The target was a DUF3263 domain-containing protein from Actinomycetota.

Target sequence: MTDLDTVPLTDRDRAILDFERSWWTRGGVKETAIGEELELSASRYYALLAEIMDMPAAMDHDPLLVRRLRRLRDARRRSRAAGAEAARDADAGGRP

Starting antibody Fv, with heavy (H:) and light (L:) chains each numbered sequentially: VH: QVQLQQSGAELVRPGTSVKMSCKAAGYTSTKGEIGWIKQRPGHGLEWIGDIYLSDGKTNYNEKFKVKATLTADTSSVTAYMQLSSLTSEDSAIYYCTRDKSSDVDYWGQGTLVTVSA VL: DIVMTQSPSSLAMSVGQKVTLSCKSSQSLLQFLSGKDSLAWYQQKPGQSPKMLVYFASNRYSGVPDRFIGSGSGTDFTLTISSVQAEDLADYFCQQSVGHLYTFGAGTKLELK

Predicted starting complex, target first:
């Protein structure tokens, strides 16, 4: 019996997660590979990945990937916030 | 080479339904999405939704959830959009679109729908 | 929904002049997973379907002339045409793709004097 909290991943959902897991281990241009393998725009891919990674079924499918993506998202949000503050504060000074 | 061939112009009466088609010519893959965009003079472009061809999973702009129904036939690589309960507000050009390597990089020629009493 | 606001609504220019078109979003277009702003620019000539000029705010689409320059980040974006040509007479639209639903600006009409 399927619980609503365990809504299953679609074939596309799994393909997106599996591509994200394996991509960093090989060369080439990621955006080109996304288009060739999944026939999605890079922008669409990331929008879908962001939704998929919040599904309980995605955590069940690949918990290490999902935790890594969440850390990456959080780190990028912190880095941009810190960079914006530092740029605002430091741009008046020209110290080496 | 990908070309999106849309069905011809429609002249229809209020309160009826219309179904238009979008066929991917020269393209054999059943992966990917077909999107739909409405354009009225003076109102710009509105994204209606999209459908993933291989499993029929749809994604709708909330504004169009009742108005539009997206379906697909994977054997012919054809997407369909049905508009229901037509009013003059539905008179527009409707484009189908396809993404491959960047955002919306393929557009059909458009289907003109005219709703006239 | 993310509201996209374009300005000016129309603009008349002479060939060779620099044109700057503005697009502002009601929310940040930064996609944290990609680290990129999910903003595209389209050109639509009279009687034609739109065609992509720029994606990810600043990447020119294949075959687009170098005079089309996208820039900006967050909520403020610009399309610059460094030296307008006669063939650039068109409507220009910005579009966001941060979520799974796209929204478009109302457009800027570029006319030649």

Every structure here was predicted, and every verdict on binding came from scoring those predicted interfaces rather than from measurement.

## Round 1: H:E33W/H:K57T

The first replacements, H:E33W/H:K57T, left the design about level by the score. H:E33 had formed salt bridges with the target's R12 and R44 and rested against L40 (target residues carry no prefix). Tryptophan only leaned on R44. Threonine removed the positive charge of H:K57 from beside R12, while H:D99 and L:Y102 picked up polar contacts with R44. Gains and losses may have cancelled, and the starting sequence remained the working design.

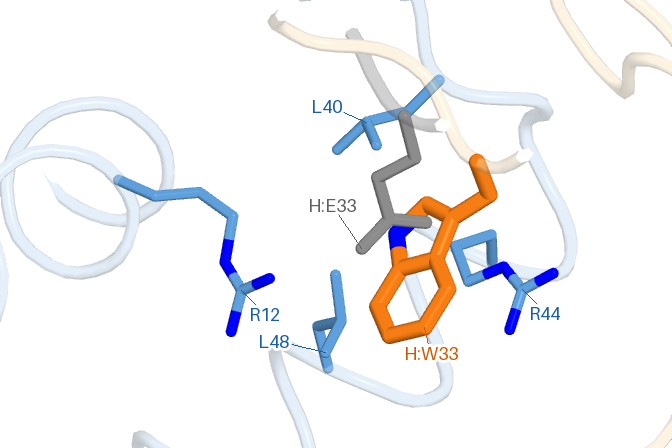
H:E33W is shown near R12, L40 and R44, with the old side chain gray, the new one orange and target residues blue. Here and below, any dashes link polar atoms that lie close in one sampled model; the text follows the consensus of the predictions, so the two can differ.

## Round 2: H:D55P/L:F32W

With H:D55P/L:F32W, the prediction hardly moved. L:F32 had lain against R73 and R76, with a backbone hydrogen bond to R76. The larger tryptophan met M53, L72 and R73 but gave up R76, apparently an even trade. Proline lost only the faint touch of H:D55 on T10. Neither replacement was kept.

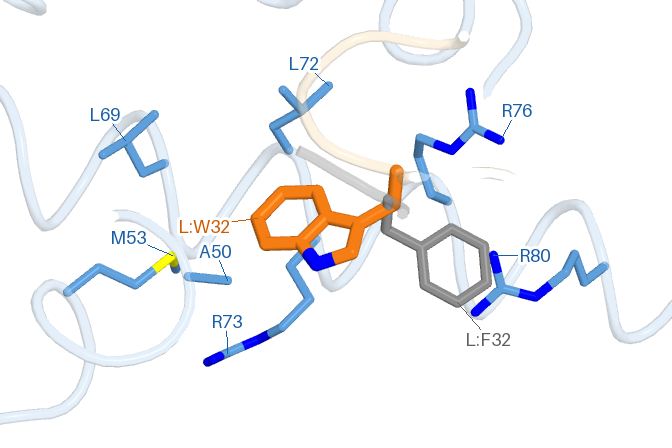
L:F32W is shown with target residues including M53, L72, R73 and R76.

## Round 3: L:S97L

L:S97L came out ahead in the prediction and became the working design. Serine had hydrogen-bonded to S43, and leucine still did so through its backbone. Across in the heavy-chain CDR3, new hydrogen bonds joined H:D99 to S41, H:K100 to the L40 backbone and H:S102 to the A42 backbone. H:K57 no longer crowded R12, although H:E33 let go of L40. The leucine may have helped by settling the neighbouring loops against this stretch of the target.

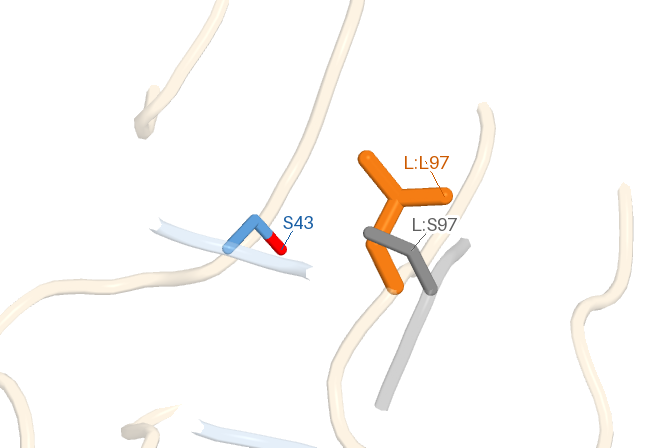
L:S97L is shown beside the target's S43.

## Round 4: H:K31H

H:K31H was expected to be a much weaker binder and was dropped. The long, flexible lysine had reached the backbone of E37 with a hydrogen bond while lying against E39. Histidine kept only the E39 contact, and the bonds from H:K100 to L40 and H:S102 to A42 also vanished. This acidic patch probably suited the reach and positive charge of lysine better than a short, mostly neutral ring.

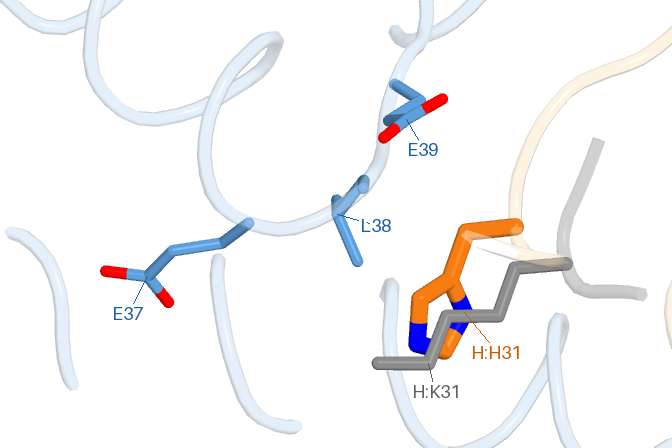
H:K31H is shown with the target's E37, L38 and E39.

## Round 5: L:Q31L

The next replacement, L:Q31L, was far inferior by the score. In the working design, glutamine touched S43 and Y46 and hydrogen-bonded to the S43 backbone. Leucine, which has no polar group in its side chain, retained only Y46. The H:K100 and H:S102 bonds disappeared again, and a new one from L:S28 to R80 did not compensate. The position seemed to favor a polar side chain, and glutamine stayed.

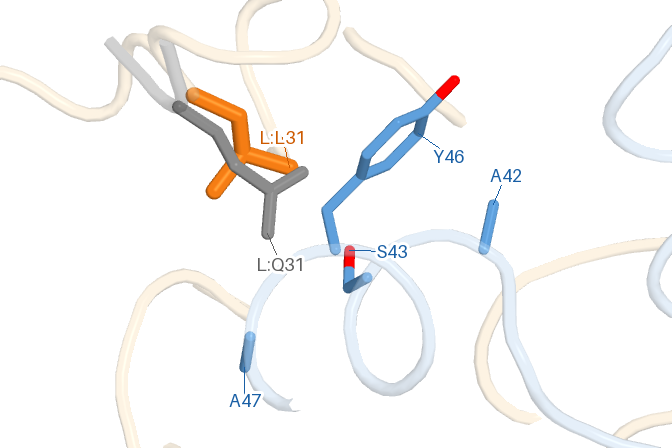
L:Q31L is shown near the target's A42, S43, Y46 and A47.

## Round 6: H:S102D/L:L30Y/L:V98L

Together, H:S102D/L:L30Y/L:V98L were superior by the score, and all were carried forward. L:L30 had made no lasting contact, whereas tyrosine lay against R80, a familiar pairing of an aromatic ring with arginine. H:D102 gave up serine's bond to A42 and just grazed the target's E31, while L:L98 skimmed A47 as valine had.

The tyrosine was a plausible source of the gain, but it was never tested alone. L:Q31 and L:S38 both lost their bonds to S43, so those bonds were evidently dispensable in this setting.

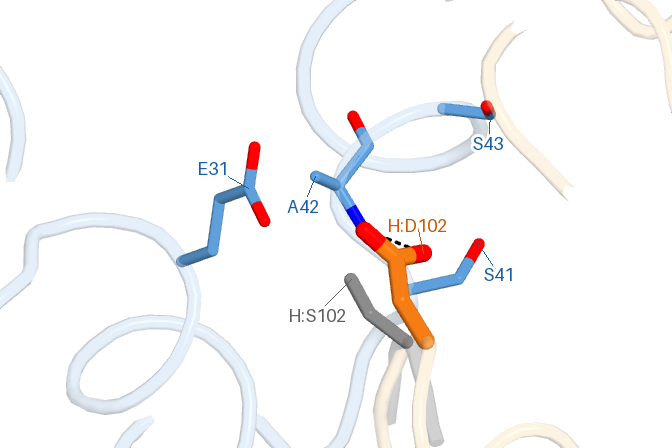
H:S102D is shown with the target's E31, S41, A42 and S43.

## Round 7: H:D105H/L:H100L

The prediction put H:D105H/L:H100L ahead, and the pair entered the working design. L:H100 had touched and hydrogen-bonded to E51. Leucine instead nestled against A47, L48 and E51, with a backbone hydrogen bond to R44. Covering the nonpolar face of that helix may have been worth more than the bond to E51. Neither residue at H:105 held a contact with the target, but an indirect contribution could not be excluded.

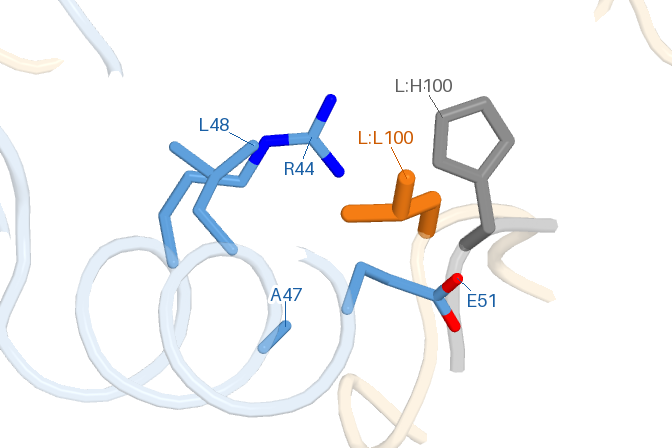
L:H100L is shown against the target's R44, A47, L48 and E51.

## Round 8: H:D99P

H:D99P made little difference to the score and was not adopted. Aspartate had rested on S41, while the proline ring sat against E39 and L40. H:Y52 gained a hydrogen bond to the L38 backbone and contact with L40, and H:E33 pressed closer to R44. However, H:E33 lost its salt bridge to R12, and L:L33 left Y46. The contacts seemed to have been redistributed without a net benefit.

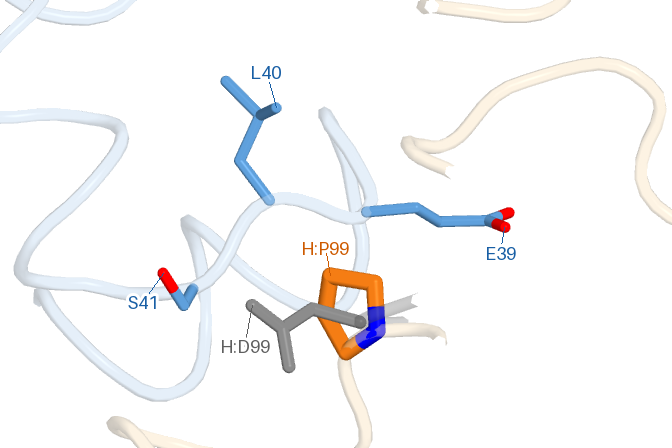
H:D99P is shown beside the target's E39, L40 and S41.

## Round 9: H:L53P/H:D99P

The combination H:L53P/H:D99P also finished about even in the prediction. H:53 had no settled contact as either leucine or proline. H:P99 again traded S41 for E39 and L40, and this time the backbones of H:G32 and H:E33 bonded to E39. The same contacts with R12 and Y46 were lost, perhaps offsetting those bonds, and the working design stood.

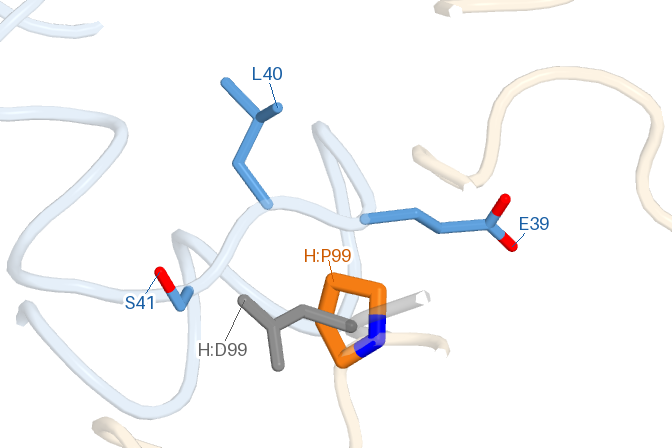
H:D99P is shown with E39, L40 and S41 of the target.

## Round 10: H:D55N/H:S101N/L:L100E

H:D55N/H:S101N/L:L100E fell far behind in the prediction and was discarded. H:N55 lost a marginal contact with T10, and H:N101 rested on G35, which serine had only brushed along with L40 and S41. The sharper change was at L:100, where glutamate gave up all of leucine's contacts and placed a negative charge near E51. Repulsion and lost nonpolar contact offered the likeliest explanation, though the replacements were not separated.

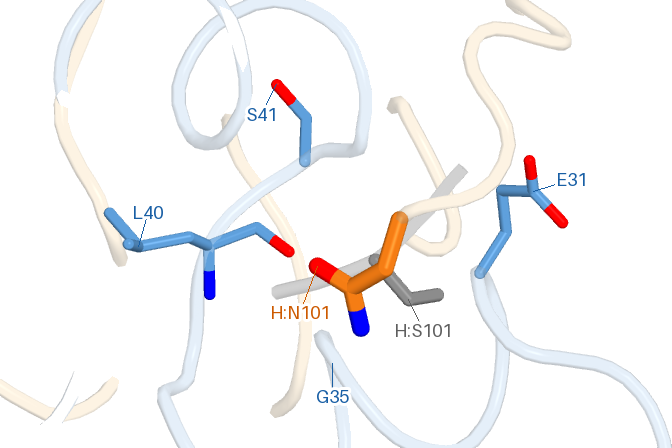
H:S101N is shown near the target's E31, G35, L40 and S41.

## Round 11: H:E33D/H:D99P

For H:E33D/H:D99P, expected binding was essentially unchanged. The shorter acid at H:33 kept the salt bridge to R44 and lost the one to R12, while gaining contact with L40 and a backbone bond to E39. Proline added E39 and L40 to the existing S41 contact. H:Y52 engaged L38 and L40, but L:L33 again left Y46. This region appeared to accept several comparable arrangements, and neither replacement was retained.

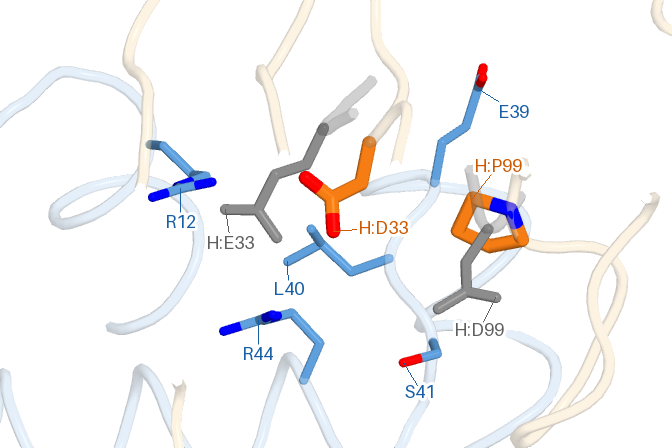
H:E33D/H:D99P is shown with the target's R12, E39, L40, S41 and R44.

## Round 12: H:D102S/L:Q31N

H:D102S/L:Q31N roughly tied with the working design by the score and was set aside. In that design's model, H:D102 now touched A42 and bonded to its backbone, and the restored serine made the same bond. Aspartate therefore looked inessential. At L:31, asparagine exchanged glutamine's contact with Y46 for a hydrogen bond to its backbone. Set beside the leucine of round 5, this suggested that a polar amide mattered more than its length.

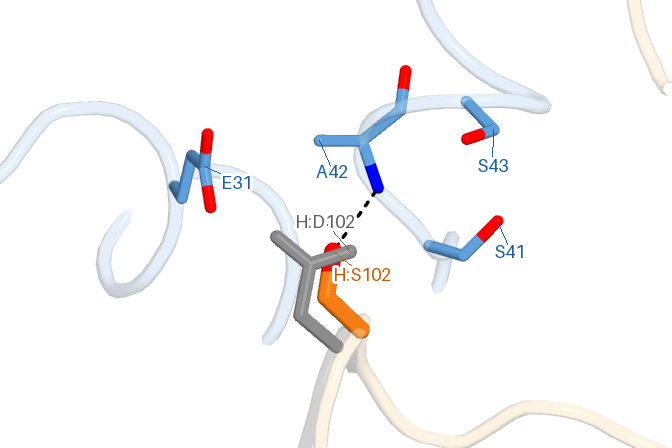
H:D102S is shown near the target's E31, S41, A42 and S43.

## Round 13: H:D55S/H:S101T/L:F32E

The prediction placed H:D55S/H:S101T/L:F32E neither ahead nor behind, so nothing was carried forward. L:F32 had by then spread across R73, R76, R77 and R80. Glutamate lost R80, kept the others and the backbone bond to R76, and added a salt bridge to R77. Charge pairing may thus have substituted for aromatic contact.

H:S55 lost the slight touch on T10, and H:T101 settled on G35. These resembled the heavy-chain changes of round 10, strengthening the suspicion that L:L100E had caused that drop.

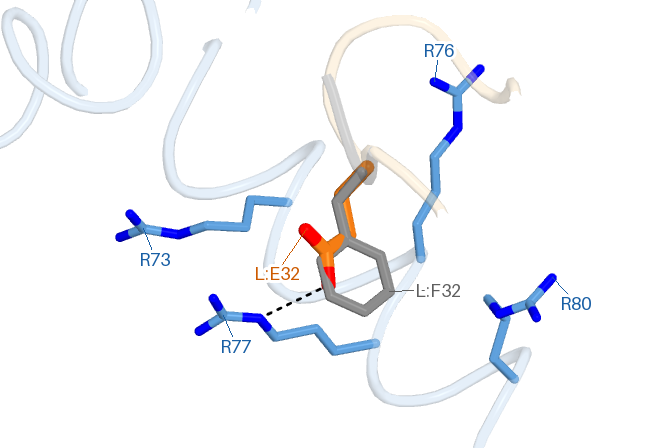
L:F32E is shown among the target's R73, R76, R77 and R80.

## Round 14: L:S38Y/L:L98M

A much weaker binder was expected from L:S38Y/L:L98M, and the pair was rejected. Tyrosine pressed on S43, which serine had hardly reached, while methionine grazed A47 just as leucine had. Farther away, H:S29 lost its bond to E39, H:K31 lost its bond to E37, and H:Y52 moved from R12 to E39. H:K57 again approached the like charge of R12, though H:S101 gained a bond to the target's E31. The bulky tyrosine may have shifted the whole fit, but methionine's share remained unknown.

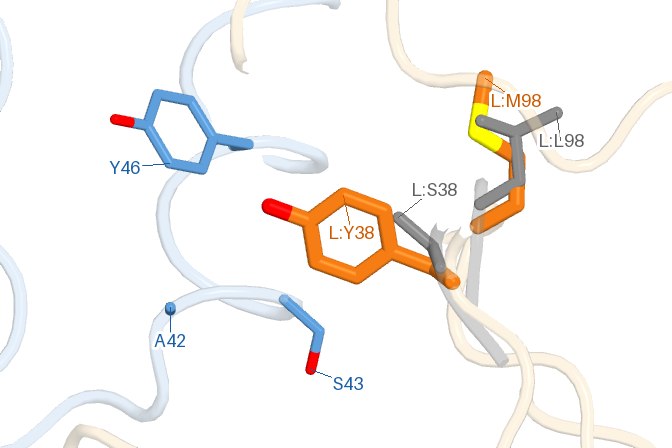
L:S38Y/L:L98M is shown near the target's A42, S43 and Y46.

## Round 15: H:D55E/L:Y102R

After H:D55E/L:Y102R, the score stayed about where it was, as did the working design. Aspartate had scarcely reached T10, but the longer glutamate lay along T10 and D11 and bonded to the backbones of D11 and R12. H:K57 also formed a salt bridge with D13. Against that, H:E55 sat near the negative D11, and L:R102 replaced tyrosine's hydrogen bond to R44 with a contact between positive charges. L:L97 also lost its contact with S43. These costs may have absorbed any gain.

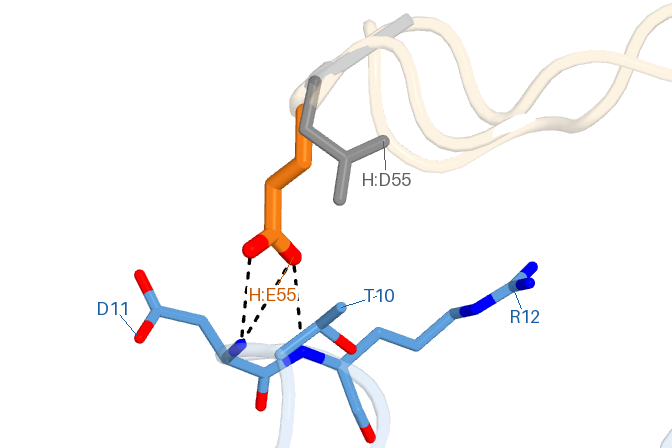
H:D55E is shown with the target's T10, D11 and R12.

## Round 16: H:K100R

H:K100R was neither superior nor inferior by the score and was not kept. Lysine had only skirted G35, E39 and L40, and arginine similarly skirted G35, L40 and S41. Both were long and positive, and neither engaged the target firmly, which probably explained the indifference.

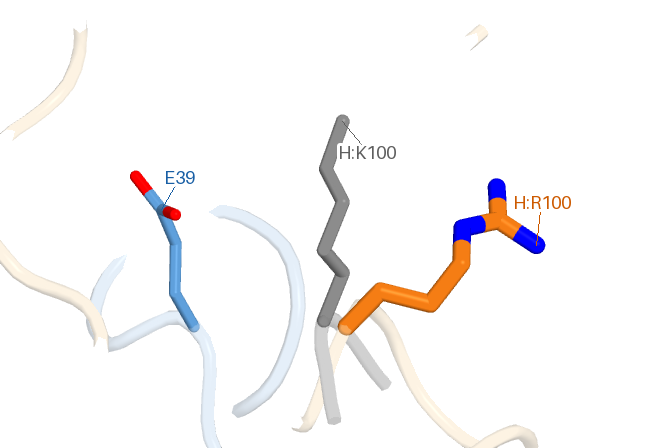
H:K100R is shown near the target's E39.

## What the predictions favored

The best design was the one reached in round 7, carrying H:S102D/H:D105H and L:L30Y/L:S97L/L:V98L/L:H100L. It came out far ahead of the start, with a confidently predicted interface.

Final sequence: VH: QVQLQQSGAELVRPGTSVKMSCKAAGYTSTKGEIGWIKQRPGHGLEWIGDIYLSDGKTNYNEKFKVKATLTADTSSVTAYMQLSSLTSEDSAIYYCTRDKSDDVHYWGQGTLVTVSA VL: DIVMTQSPSSLAMSVGQKVTLSCKSSQSLYQFLSGKDSLAWYQQKPGQSPKMLVYFASNRYSGVPDRFIGSGSGTDFTLTISSVQAEDLADYFCQQLLGLLYTFGAGTKLELK

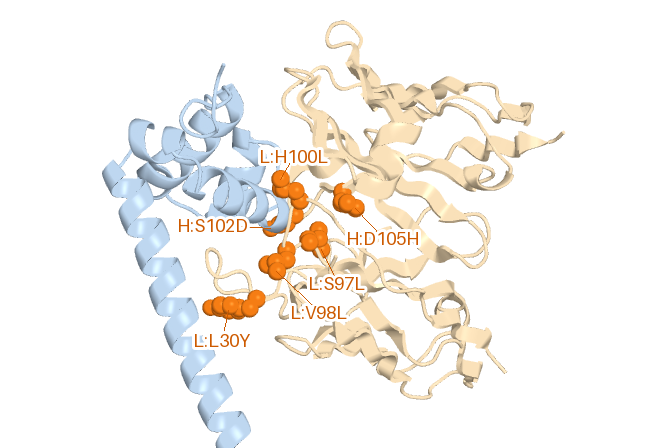
The whole final complex is shown with the target pale blue, the binder pale orange and side chains that differ from the start as orange spheres.

On the heavy chain, the predictions favored complementary polar chemistry. H:Y27, H:S29, H:K31 and H:R98 gathered around the acidic E37 and E39, with lysine strongly preferred over histidine at H:31. The acids H:E33 and H:D50 met R44, although H:33 tolerated other side chains in combination.

On the light chain, they favored nonpolar cover for the target's helices: L:L97 at S43, L:L100 over A47 and L48, and L:L33 against Y46, L49, A50, M53 and L69. L:Y30 and L:F32 faced the arginines from R73 to R80, where an acid at L:32 also seemed acceptable, and L:K36 paired with the target's E31. L:31 did best with a polar amide beside Y46.

The predictions argued against shortening H:K31 to histidine or making L:31 hydrophobic and, less directly, against an acid at L:100 beside E51 or a bulky ring at L:38. Extra contacts brought little when they displaced existing ones or set like charges side by side.